# Side-chain requirements for a minibinder against a bacterial GNAT acetyltransferase

The site on this bacterial GNAT family N-acetyltransferase poses a mixed chemical problem: exposed leucine, valine and proline side chains lie beside amides and carboxylates. A binder must cover the nonpolar surface while leaving the polar groups with partners or access to water.

Target sequence: MAATPESIKVEPVAWLHPDAQAMRAQLSEELGARYLDRESIPNHLPREFFVDEVSVLFVAIARVQGLSIGHIALRRLGEEVELKNMYVARPLRGAGVAMRLLEAAETFAERRDVPRIILQTGDRQPEAVRFYLRMGYQRIPIYEPYQNLSYSNCFEKRFSN

Starting binder, 63 residues: PPKTIPELMAEANALRAQMYEVQAAPDAHSRAGVARYKRLQRRKIAVKEKLYVLVVKKYGLGR

Computed backbone of the complex, before any changes:
Amino acid sequence: MAATPESIKVEPVAWLHPDAQAMRAQLSEELGARYLDRESIPNHLPREFFVDEVSVLFVAIARVQGLSIGHIALRRLGEEVELKNMYVARPLRGAGVAMRLLEAAETFAERRDVPRIILQTGDRQPEAVRFYLRMGYQRIPIYEPYQNLSYSNCFEKRFSN
Amino acid sequence: PPKTIPELMAEANALRAQMYEVQAAPDAHSRAGVARYKRLQRRKIAVKEKLYVLVVKKYGLGR
Repeated sequence: MAATPESIKVEPVAWLHPDAQAMRAQLSEELGARYLDRESIPNHLPREFFVDEVSVLFVAIARVQGLSIGHIALRRLGEEVELKNMYVARPLRGAGVAMRLLEAAETFAERRDVPRIILQTGDRQPEAVRFYLRMGYQRIPIYEPYQNLSYSNCFEKRFSN
Repeated sequence: PPKTIPELMAEANALRAQMYEVQAAPDAHSRAGVARYKRLQRRKIAVKEKLYVLVVKKYGLGR
């Protein structure tokens, strides 16, 4: 059966917390490798693709015994709340870490009466697509600013009440 | 003998401290300063990859 869930701890942190910055650097390294052969990617992506201190609403880190193993963020995008920068270290995948991170973000959103969370993920991340579908997310049309990225998958989850 | 989780944690923490020192140096934004920071970052990631494997094993977290 699964390992003890108490060994994994999820903690909200500041956007600029060093562990959060480190997790985002690890995510960037992995995404770079997945898209190395994609020649259509622009040299300068729009600023709206990226979370910053102004737009960020929530950041959480997953840890085991002080070791950072995962990350999630929520940001404001226009009138929407968007999930960004979901990451779990590769050896830790399949242990429920992403679910724990997502639950923390969804709890944050629900407590603030956010009507839904939206997200975008690329076409070379089929494991992410399967995960969000399993967690109750539904496909939606590609939304701004991603409408000019032909390889995007977009999802939403609506909350009751 | 293979390094233990505490030994690897100490290595990762030492590399983090070295990265702070490089960022605080007067030449941090020079080509050489940026290269030193990235070398330390890559070494820290390599240490953390070993840690992830051991932690999965110790706590039964894979799958």

All structures and changes in binding are computed, not measured. Each mutant is compared with the template, meaning the best design up to that point.

## The binding face of helix 2

Taken on its own, A46P is predicted to disfavor binding. Binder Ala46 has no persistent target contact, yet the proline mutant cannot be placed reliably on the target. Proline lacks a backbone NH and probably disturbs helix 2, which holds most of the starting interface.

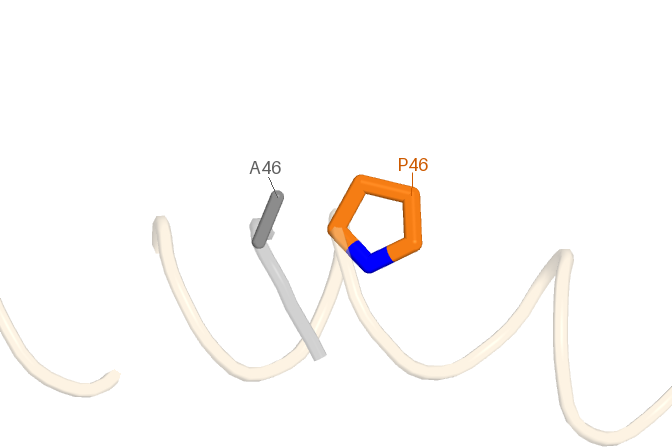
A46P, with the old side chain gray and the new orange; target residues, blue elsewhere, are too distant to appear. Here and below, any dashes link polar atoms that lie close in one sampled model; the text goes by what most predictions agree on, which may be fewer bonds.

E49R is expected to make the binder hold the target far less well. Binder Glu49 only grazes target Pro91, and the arginine mutant has no dependable binding mode, so the contacts leave the loss unexplained.

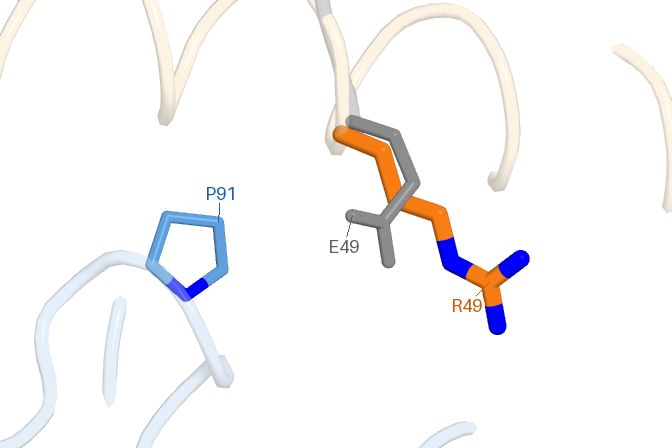
E49R overlaid on the earlier pose, beside target Pro91.

In the V55W mutant, modelled binding is much weaker than in the template. Binder Val55 rests against target Val64 and Leu67. With tryptophan no convincing complex forms, suggesting that the indole is too large for this space.

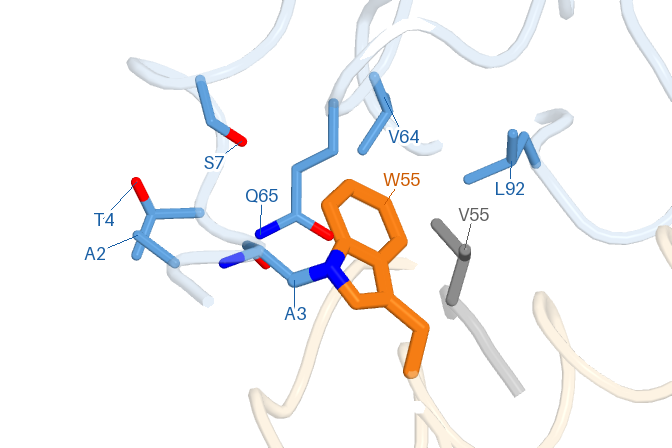
V55W near target Ala3, Ser7, Val64, Gln65 and Leu92.

By itself, Y52F is predicted to disfavor binding strongly. Binder Tyr52 lies against target Leu67, Ile69, Ala89, Pro91 and Leu92, and hydrogen-bonds to Gln26 and the Ser68 backbone. Removing only its hydroxyl leaves the binder's placement uncertain, which implies that polar bonding helps anchor the ring.

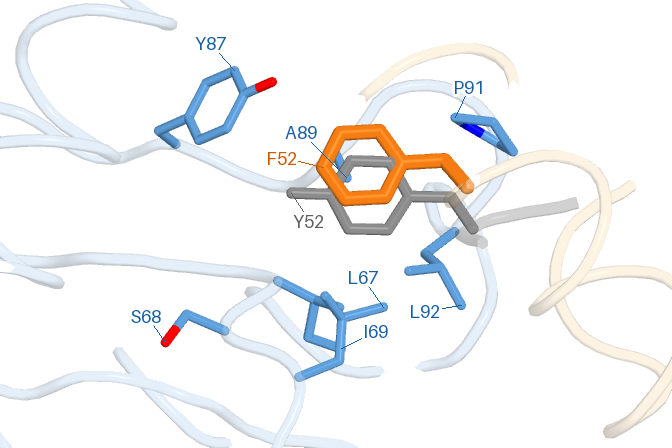
Y52F among target Leu67, Ser68, Ile69, Pro91 and Leu92.

V56I makes the computed binding far worse. Binder Val56 meets target Pro91 and Leu92, whereas the isoleucine mutant finds no reliable position. The helix may approach so closely here that one extra carbon crowds it.

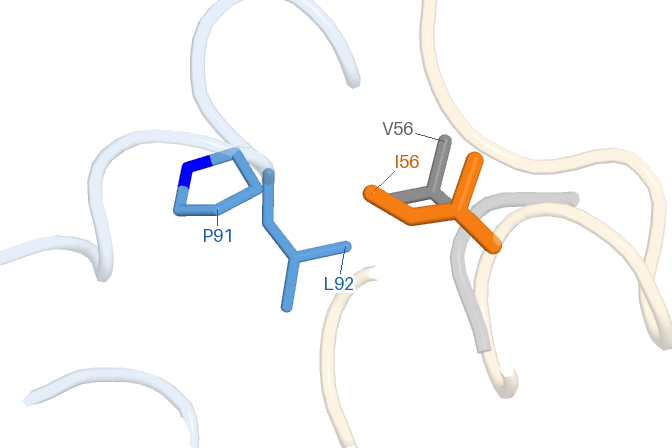
V56I facing target Pro91 and Leu92.

In the mutant combining E49R and V56A, predicted binding is much stronger, and it becomes the template. Binder Arg49 forms a salt bridge with target Glu29, while Ala56 keeps contact with target Pro91 and Leu92. Binder Tyr52 settles against target Gln26 but loses its bond to the Ser68 backbone. Since E49R alone is unfavorable, the smaller alanine may permit a fit in which the bridge can form; V56A is not tested alone.

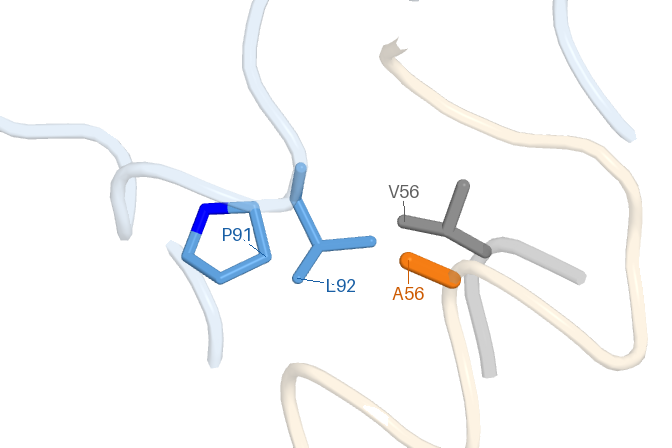
V56A, one of the paired changes, against target Pro91 and Leu92.

Taken on its own, R49D is predicted to disfavor binding sharply. The bridge to target Glu29 is removed and no trustworthy complex remains. The short, negative aspartate plausibly replaces attraction with repulsion.

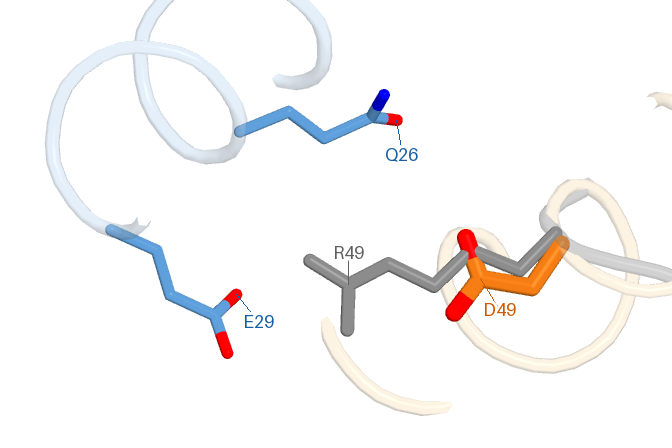
R49D near target Gln26 and Glu29.

## Helix 1 and the ends of helix 2

V34E is expected to make the binder hold the target better, and it joins the template. Neither valine nor glutamate at this early helix 2 position touches the target consistently, so contacts do not explain the gain.

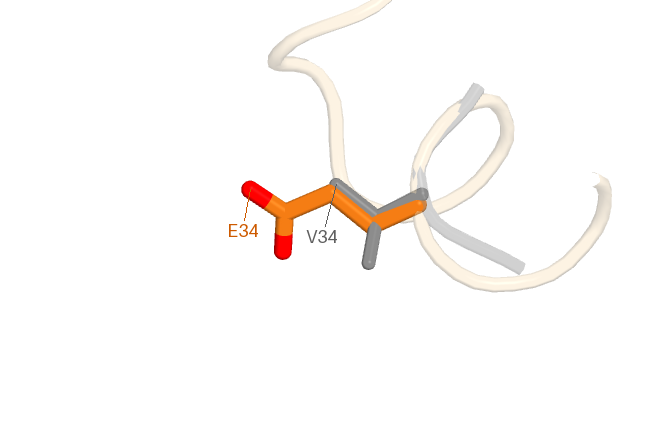
V34E, with no target residue near enough to draw.

In the M19R mutant, modelled binding is much weaker than in the template. Binder Met19, on helix 1, covers target Pro18, but arginine finds no lasting partner. Binder Tyr20 also leaves that proline, despite contacts gained near the binder's C-terminus. A charge seems ill suited to this nonpolar patch.

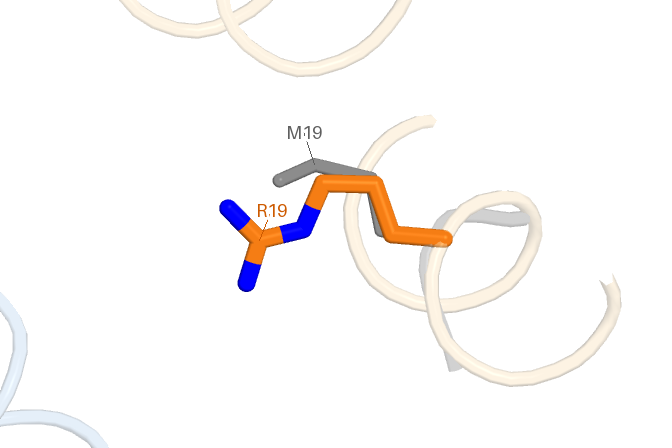
M19R, with the old binder overlaid on the new pose and no target residue in range.

Together, L51M and Y59K are predicted to disfavor binding strongly. In the template, binder Leu51 touches target Leu67, and binder Tyr59 lies against target Val64 and Gln65. The mutant cannot be positioned with confidence. More flexible chains may cover these surfaces poorly, but the two effects cannot be separated.

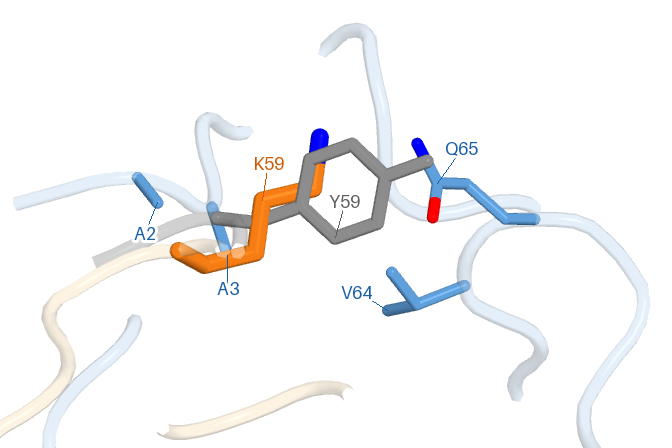
Y59K near target Ala2, Ala3, Val64 and Gln65.

Q23I with Y59W makes the computed binding worse. Binder Gln23 hydrogen-bonds to the backbone of target Leu16, whereas isoleucine merely brushes target Pro18. Binder Trp59 reaches more surface than tyrosine, including target Ile8, Leu92 and Val97, and other contacts shift. The lost hydrogen bond may outweigh this coverage, although neither change is isolated.

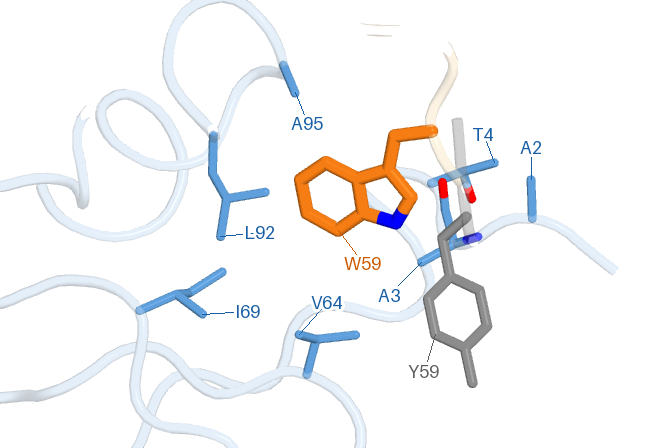
Y59W among target Ala3, Val64, Ile69, Leu92 and Ala95.

In the R16A mutant, predicted binding is far weaker than in the template. Binder Arg16 lies along target Pro18 and forms a salt bridge with Asp19; alanine retains only a glancing contact with the proline. These interactions seem to be worth more than relief from the like charge of nearby target Arg63.

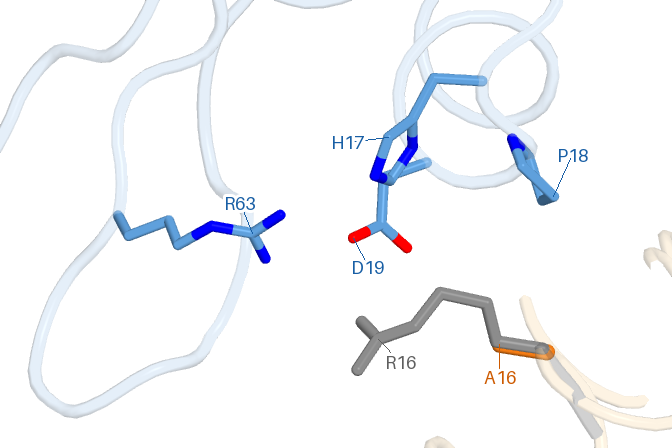
R16A beside target His17, Pro18, Asp19 and Arg63.

By itself, Y20R is predicted to disfavor binding heavily. Binder Tyr20 rests on target Pro18, while arginine makes no stable contact, and binder Arg16 and Met19 also lose hold of that proline. As with M19R, the helix 1 contacts appear to depend on one another.

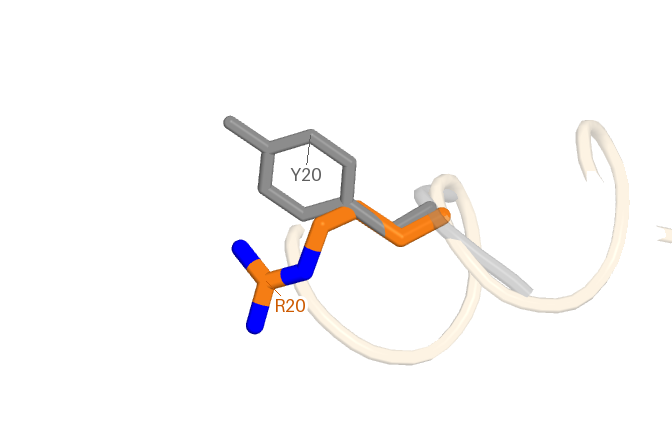
Y20R, with the old binder overlaid on the new pose and no target residue close by.

## Helix 2 and the C-terminal loop

K48L is expected to make the binder hold the target better, and it is carried forward. Binder Lys48 contacts target Leu67 and hydrogen-bonds to Ser68. Leucine gives up this bonding and lightly touches target Ala22, Met23, Gln26, Leu67 and Ser68. The gain may come from no longer stripping water from a charge in a partly nonpolar recess.

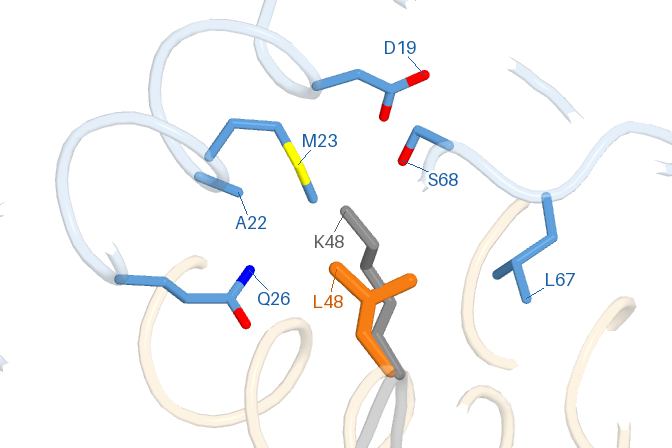
K48L among target Ala22, Met23, Gln26, Leu67 and Ser68.

In the L48V mutant, modelled binding is about as strong as in the template, which keeps Leu48. Valine trades leucine's scattered light contacts for a firmer one with target Leu67. Nonpolar character thus seems to matter more here than exact shape.

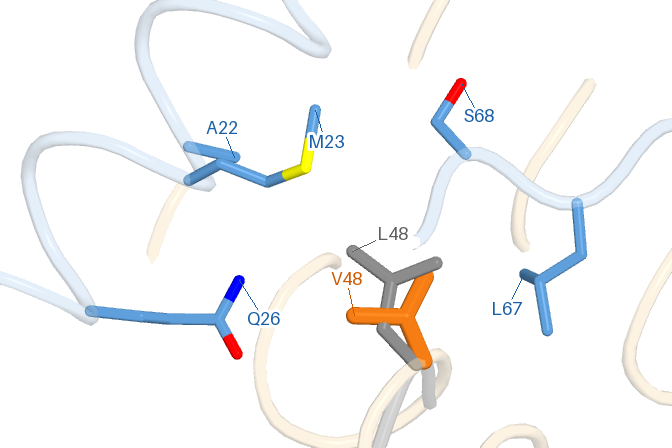
L48V near target Ala22, Met23, Gln26, Leu67 and Ser68.

Taken on its own, Y59F is predicted to be roughly neutral, and the template keeps tyrosine. The ring's contacts with target Ala3 and Gln65 become marginal at little apparent cost. This hydroxyl looks dispensable, unlike that of binder Tyr52.

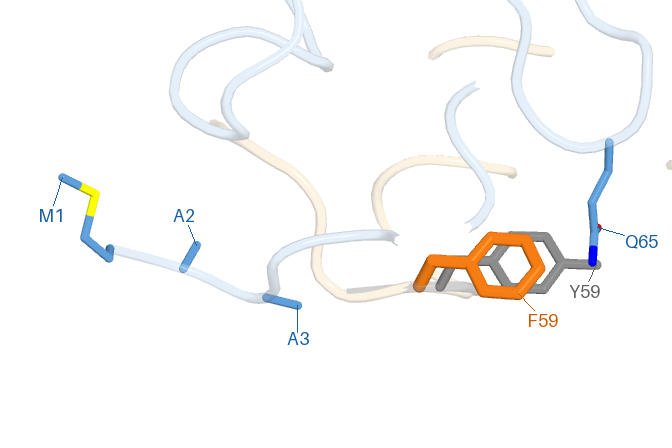
Y59F beside target Met1, Ala2, Ala3 and Gln65.

Y52R with Y59L makes the computed binding far worse. Binder Arg52 loses the tyrosine's nonpolar contacts and its bond to target Gln26, and sits near the like charge of target Arg90. Binder Leu59 shifts from target Ala3 and Gln65 to Val64 and Leu92. The Y52F result suggests position 52 as the main cause, though this pair cannot establish it.

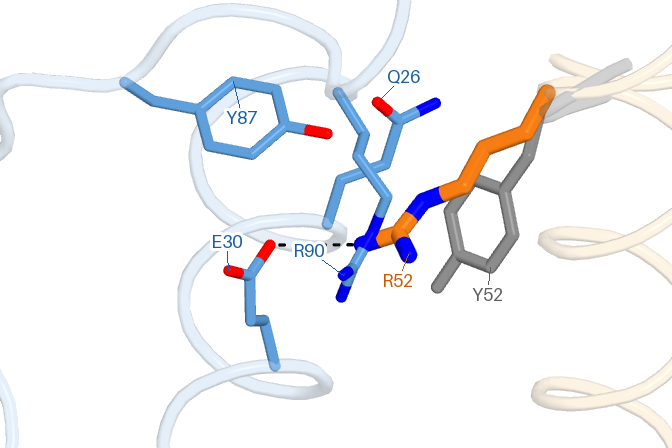
Y52R, with the old binder overlaid on the new pose, near target Gln26, Glu30, Tyr87 and Arg90.

In the mutant combining R49V and A56S, predicted binding is much weaker than in the template, and no reliable complex emerges. Valine cannot replace the bridge to target Glu29, and serine puts a hydroxyl where alanine meets target Pro91 and Leu92. Either change could account for the loss.

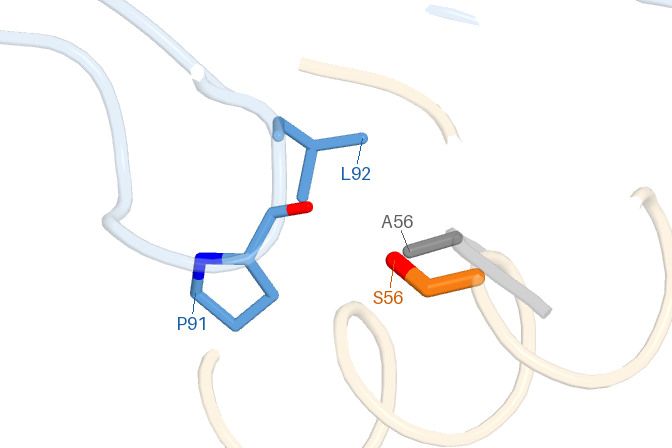
A56S overlaid on the earlier pose, facing target Pro91 and Leu92.

By itself, L61I is predicted to leave binding about the same and is not retained. In the binder's terminal loop, both isomers touch target Leu92 and Ala95, while isoleucine exchanges target Ala3 and Val64 for Pro5. One set of nonpolar contacts apparently substitutes for another.

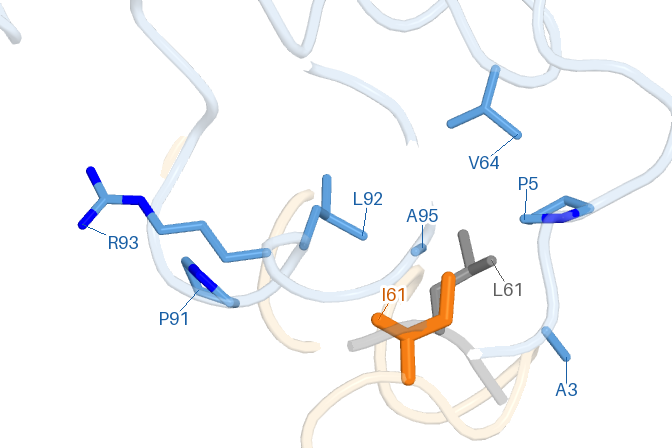
L61I among target Ala3, Pro5, Val64, Leu92 and Ala95.

## The whole interface

The best design carries V34E, K48L, E49R and V56A, and is predicted to bind far better than the starting binder.

Final sequence: PPKTIPELMAEANALRAQMYEVQAAPDAHSRAGEARYKRLQRRKIAVLRKLYVLVAKKYGLGR

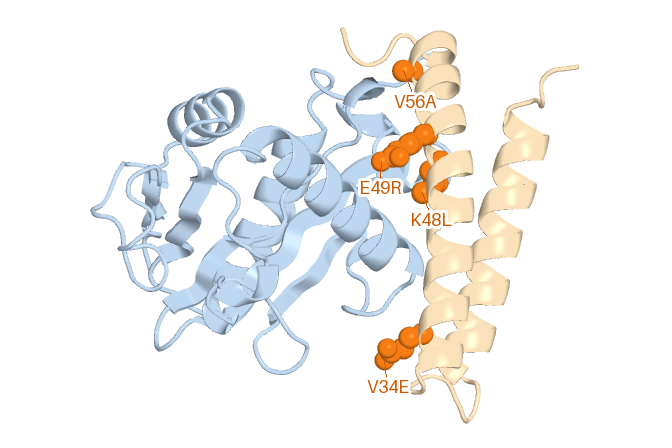
The final complex, with the target pale blue, the binder pale orange and the changed side chains as orange spheres.

The predictions favor a binder whose helix 2 centers on Tyr52, with its ring on the nonpolar surface around target Leu67 and Pro91 and its hydroxyl bonded to target Gln26. Around it, they favor a small Ala56 paired with Arg49, which reaches target Glu29, and leucine or valine at binder position 48. On helix 1, Arg16, Met19 and Tyr20 cover target Pro18, with the arginine also bridging to target Asp19. Glutamate is preferred to valine at binder position 34 for unclear reasons, while position 59 accepts tyrosine or phenylalanine and position 61 leucine or isoleucine.

The binder changes that the predictions argue against are proline at 46, added bulk at 55 or 56, loss of the hydroxyl at 52, aspartate at 49, alanine at 16, and arginine at 19 or 20.